# An antibody Fv against an RNase A-like domain

A tryptophan in a loop near the C-terminus was the most distinctive residue of the site on this RNase A-like domain-containing protein from Geobacillus stearothermophilus. All structures and binding outcomes here came from computational prediction, and none was measured.

Target sequence: MAKHVAQTDNDLIKRANGKEKSDATSYTNKNTAISVIDKTIKQNAEDIANWLLNTDIDTKTLLYTSKESIGKGVYRGEKNVHRDIRQAVTVLKRDPSAKEGFIILTSFPVLKWRGK

Starting antibody Fv: VH: QVQLVQSGAEVKKPGASVKVSCKASGYTFNDYAISWVRQAPGQGIEWMGWIEPVIDETNYAQKVQGRVTMTTDRSTSTAYMDLRSLRSDDTAVYYCARGYGVIDDDGYTFYGMDVWGQGTTVTVSS VL: DVVMTQSPLSLPVTLGQPASISCRSSQSLLYKDGINLLNWFQQRPGQSPRRLIYKASNRSSGVPDRFSGSGSGTDFTLKISRVEAEDVGFYYCMQTLEKNPTFGGGTKVEIK

Residues are numbered sequentially along each chain, without an antibody numbering scheme. At the start, the heavy chain's CDR-H1 met target I57 and K60, CDR-H2 met target T61 and R114, and framework R74 lay against the tryptophan, W113. CDR-H3 reached the target's strands and N-terminus.

## The target's T59 strand and tryptophan loop

The first mutant combined heavy T58→P + Y100→R, in CDR-H2 and CDR-H3, where neither old residue had a steady contact. It was predicted to outperform the starting design, and both edits were kept. Heavy R100 packed against target I57 and hydrogen-bonded to the side chain and backbone of T59, while heavy P58 grazed W113. In the shifted pose, heavy T28 bonded to target N50 and heavy E57 reached W113, though heavy D56 stopped packing on R114. Arginine's reach and hydrogen-bond donors probably helped, but its contribution was not isolated.

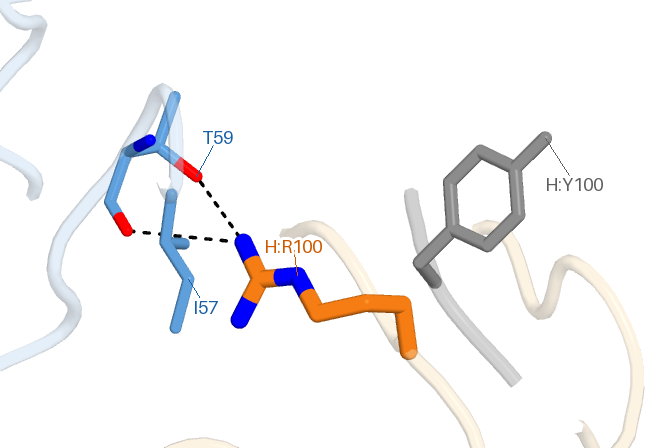
Heavy Y100→R beside target I57 and T59, with the old side chain gray, the new one orange and target residues blue. Throughout, dashed lines are the polar contacts of just the one model drawn; the text goes by what most predictions agree on, which may be fewer bonds.

Heavy E57→Y + light P101→D replaced a glutamate resting on target W113 and a CDR-L3 proline with no steady contact. The predicted hold loosened, and the pair was dropped. Heavy Y57 packed on W113 and hydrogen-bonded to target D23, but the pose moved and heavy T28 lost its bond to N50. Light D101 found no partner, and removing the proline may have unsettled its loop.

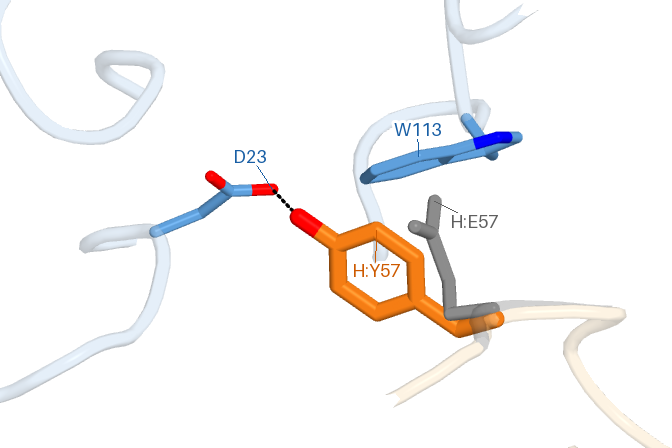
Heavy E57→Y near target D23 and W113, with the old binder laid onto the new pose.

## The target's N-terminus and sheet

In heavy P58→E + D105→Q, the proline had brushed target W113, and the CDR-H3 aspartate had hydrogen-bonded to target H4, T106 and, through its backbone, K3. The mutant was predicted to stick far less tightly and was discarded. Heavy E58 had no steady contact, and Q105 lay against target K3 and H4 without those bonds. As the pose shifted, heavy R100 lost the T59 backbone and heavy I103 left V91. A short, charged side chain probably suited position 105 better.

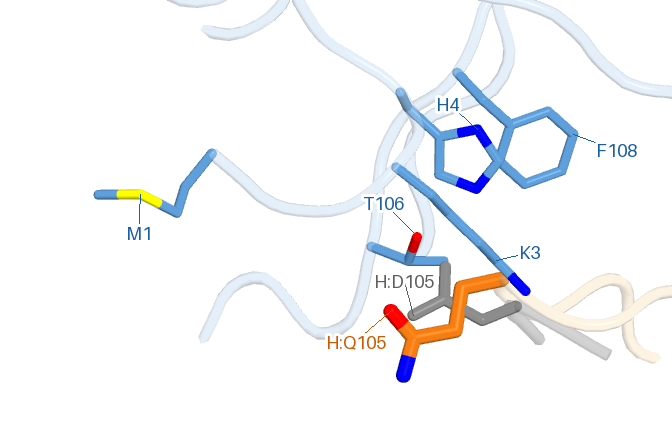
Heavy D105→Q among target M1, K3, H4, T106 and F108.

Heavy V54→N + light E98→D altered two glancing contacts, the valine's with target T61, L62 and L63, and the glutamate's with target K21. A large predicted loss of affinity ruled the pair out. The mutant could not be placed confidently, so the cause was uncertain, though a polar amide may have suited that partly hydrophobic strand poorly.

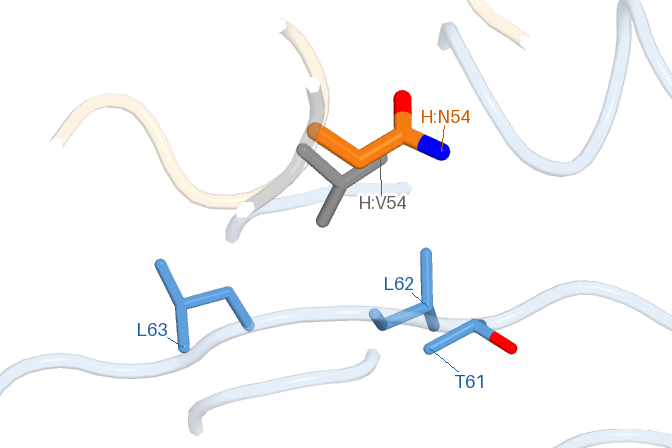
Heavy V54→N beside target T61, L62 and L63.

## Around target K60 and the neighboring strands

Heavy D31→A + D104→Y removed a CDR-H1 aspartate that packed on target I57 and formed a salt bridge with K60, and a CDR-H3 aspartate that skimmed target L105, T106 and F108. Predicted affinity fell far below that of the best design so far, which stayed in place. No reliable pose emerged. Alanine could not pair with the lysine, and tyrosine may have been too bulky.

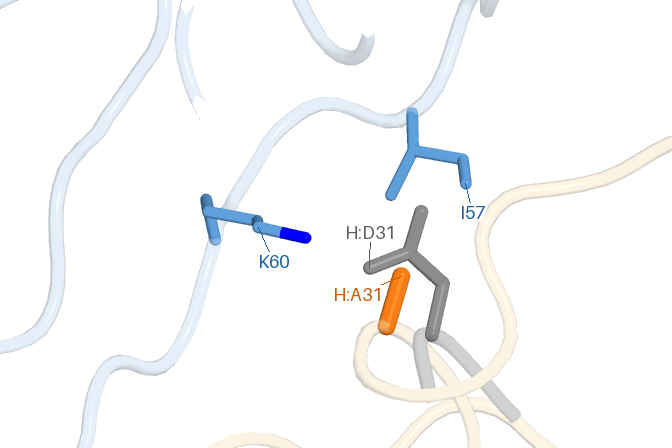
Heavy D31→A near target I57 and K60.

Heavy V54→F + P58→M enlarged the CDR-H2 residues that lightly touched the target's T61 strand and W113. Modelled affinity decreased sharply, and neither edit was retained. The binding mode was unresolved. With both asparagine and phenylalanine appearing in weaker mutants, position 54 may have needed something both small and nonpolar.

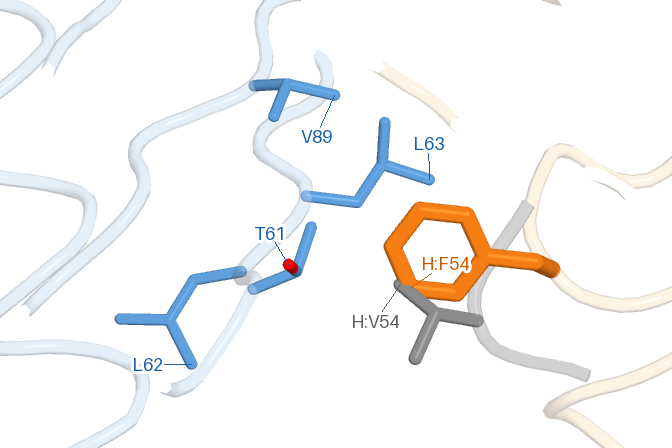
Heavy V54→F beside target T61, L62, L63 and V89.

Heavy D31→Q + light P101→Y changed the partner of target I57 and K60 along with the noncontacting CDR-L3 proline. The best design so far remained the better predicted binder by a wide margin. The mutant had no dependable pose. Glutamine was polar but lacked the charge for a salt bridge, and losing the proline may have added to the cost.

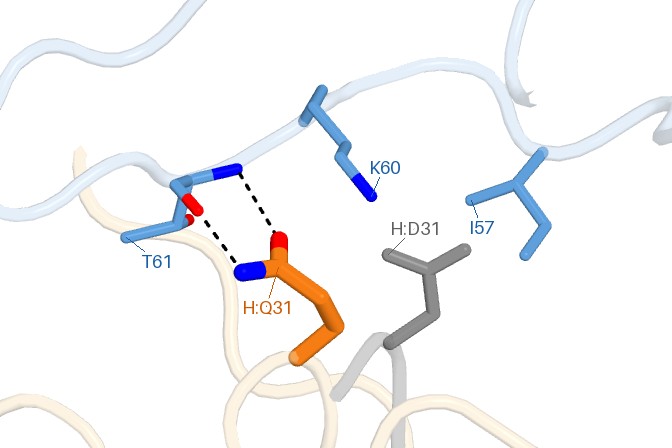
Heavy D31→Q near target I57, K60 and T61.

Heavy I103→L + D105→W altered the CDR-H3 isoleucine packed on target V91 and F108, and the aspartate bonded to K3, H4 and T106. The computed hold loosened greatly, and the pair was set aside. No convincing complex was found. Tryptophan probably could not reproduce the aspartate's polar bonds, and leucine's different branching may also have mattered.

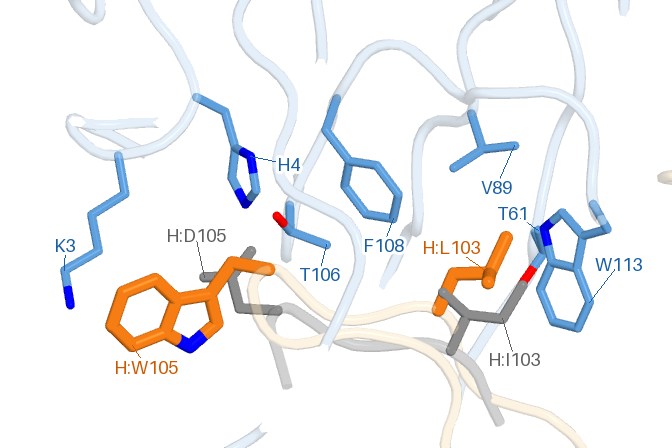
Heavy I103→L + D105→W with target K3, H4, T61, V89, T106, F108 and W113.

In heavy N59→L + I103→K, the CDR-H2 asparagine had rested on target W113 and the isoleucine on V91 and F108. This binder was expected to stick much less tightly and went no further. Heavy L59 still met W113, but in a shifted pose heavy K103 kept only F108. A charged, flexible side chain probably fitted that hydrophobic patch poorly.

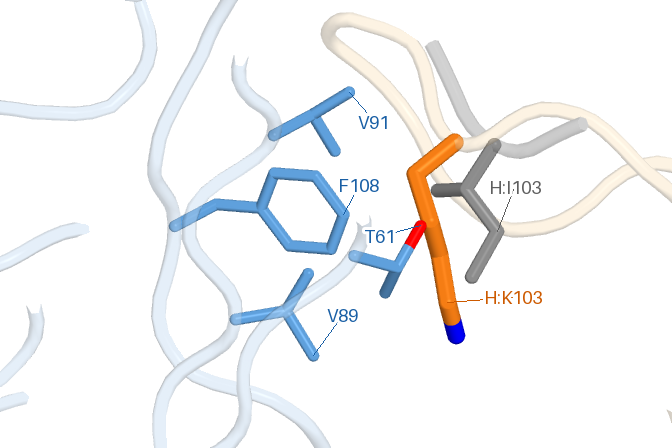
Heavy I103→K near target T61, V89, V91 and F108.

Heavy T28→N + D31→Y changed the CDR-H1 residues that hydrogen-bonded to target N50, in a helix, and engaged I57 and K60. The prediction was a steep loss of affinity, so both edits were rejected. The pose could not be trusted, but tyrosine, like alanine and glutamine, would have left target K60 without its countercharge.

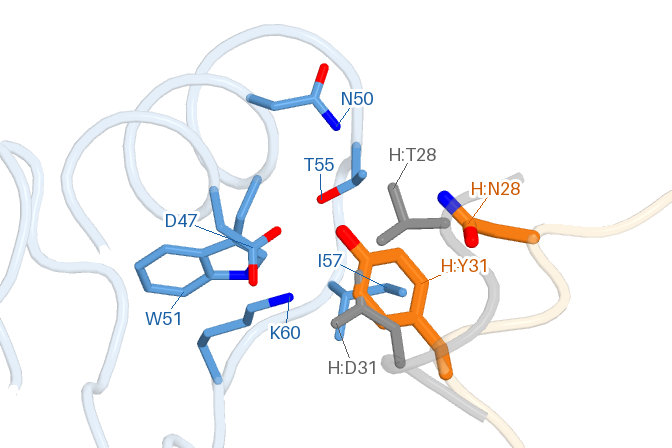
Heavy T28→N + D31→Y with target D47, N50, W51, T55, I57 and K60.

## CDR-H2 and target W113

Heavy E57→Y + light L97→K revisited the glutamate on target W113 and changed a CDR-L3 leucine with no steady contact. Predicted affinity rose, and this mutant became the best design so far. Heavy Y57 packed on W113 and framework Y60 joined it, although heavy T28 lost its bond to N50. Aromatic packing around the indole was a plausible reason. However, light K97 made no steady contact and the same tyrosine had fared worse alongside light P101→D, so the contacts did not settle which edit helped.

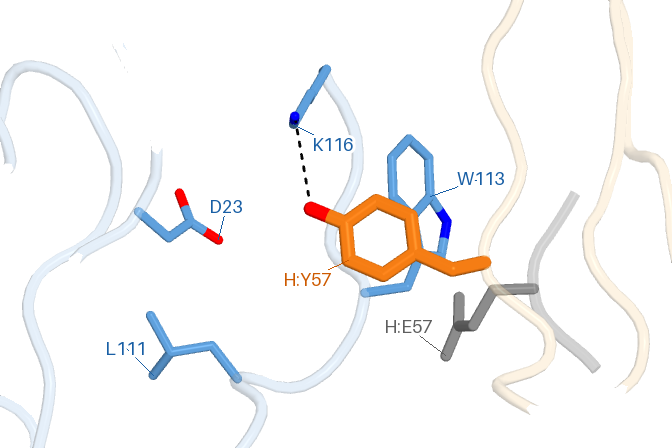
Heavy E57→Y among target D23, L111, W113 and K116.

Heavy Y32→F + P58→N replaced a CDR-H1 tyrosine on target I57 and the proline, which now packed on W113. Modelled affinity decreased greatly, and the edits were abandoned. Heavy F32 kept I57, and N58 made a backbone-to-backbone hydrogen bond with target G115, but neither N58 nor heavy Y60 packed on W113. The proline's rigidity may have been holding that stretch against the tryptophan.

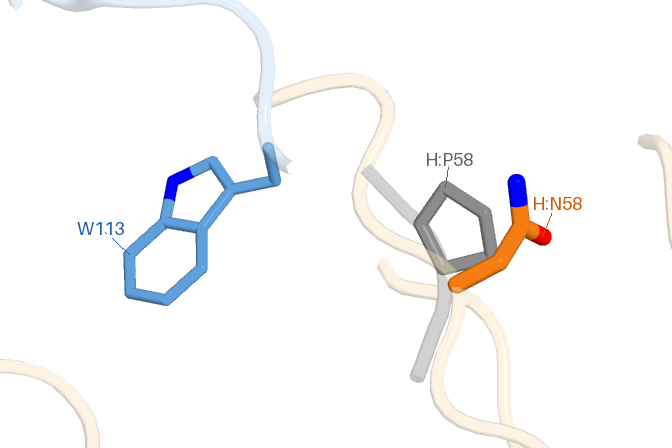
Heavy P58→N beside target W113.

Heavy Y57→I + light K99→S exchanged the tyrosine on target W113 and a CDR-L3 lysine close to the like-charged target R76. The best design so far was again the better predicted binder and was kept. Heavy I57 still touched W113, and light S99 had no steady contact. Removing the repulsion might have been expected to help, so the lost aromatic ring was the likelier cost.

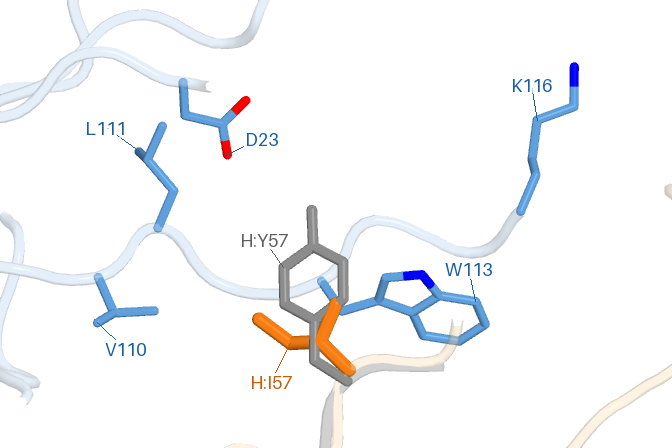
Heavy Y57→I among target D23, V110, L111, W113 and K116.

Heavy D31→Q + Y57→Q edited both the partner of target I57 and K60 and the tyrosine on W113. The predicted hold loosened markedly, and the mutant was dropped. Heavy Q31 still packed on target I57 and heavy Q57 on W113, and the shifted pose let heavy D105 bond to the backbone of M1. The salt bridge was gone, however, which probably mattered, as may the missing ring.

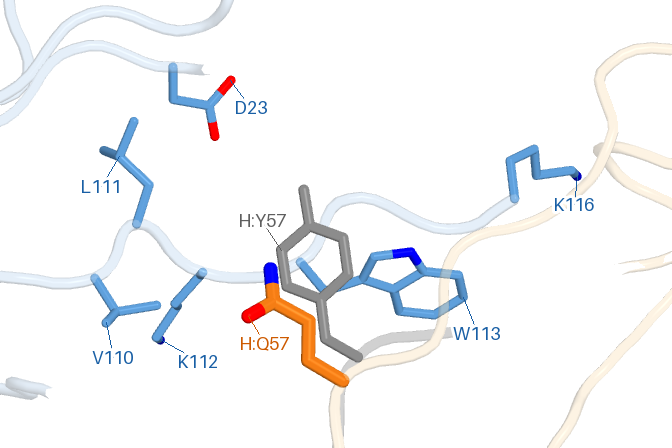
Heavy Y57→Q among target D23, V110, L111, K112, W113 and K116.

Heavy P58→Y + R100→W replaced the proline on target W113 and the arginine bonded to T59. The mutant was predicted to stick far less tightly and was not adopted. Heavy Y58 packed on target W113 and G115, heavy I55 reached V89, and heavy D105 added contacts with K3 and H4. Yet heavy W100 had no steady contact and Y60 left W113. The additions apparently could not repay the loss of the T59 bonds and the proline.

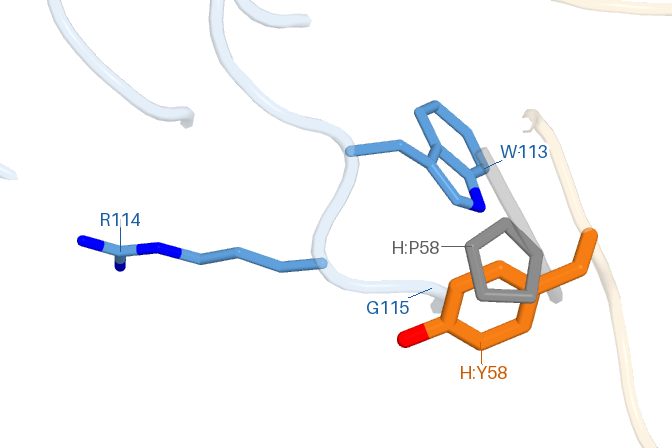
Heavy P58→Y beside target W113, R114 and G115.

## What the target wanted

The best design overall carried heavy E57→Y + T58→P + Y100→R + light L97→K. It was predicted to bind far better than the start, with moderate confidence in the modelled interface.

Final antibody Fv: VH: QVQLVQSGAEVKKPGASVKVSCKASGYTFNDYAISWVRQAPGQGIEWMGWIEPVIDYPNYAQKVQGRVTMTTDRSTSTAYMDLRSLRSDDTAVYYCARGRGVIDDDGYTFYGMDVWGQGTTVTVSS VL: DVVMTQSPLSLPVTLGQPASISCRSSQSLLYKDGINLLNWFQQRPGQSPRRLIYKASNRSSGVPDRFSGSGSGTDFTLKISRVEAEDVGFYYCMQTKEKNPTFGGGTKVEIK

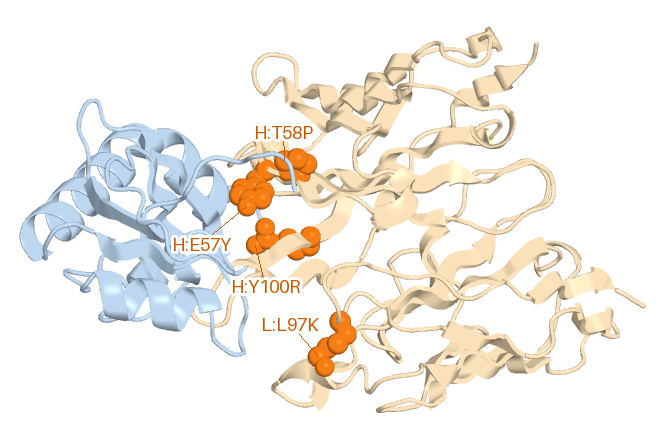
The final complex, with the target pale blue, the binder pale orange and side chains that differ from the start as orange spheres.

Because every mutant carried paired edits, the preferences at single positions remained inferences. The predictions favored an interface carried by the heavy chain: an acidic D31 facing target K60, an arginine at 100 bonding to T59, a branched hydrophobic I103 on V91 and F108, and a short, acidic D105 by K3 and T106. Around target W113 they favored aromatic heavy Y57 and Y60 with a rigid P58, and against target T61 a compact, nonpolar heavy V54.

They disfavored neutralizing heavy D31 or D105, putting a charge at heavy 103, placing a polar or bulky group at heavy 54, and replacing heavy P58 or light P101. New contacts elsewhere did not make up, in predicted affinity, for giving up these features.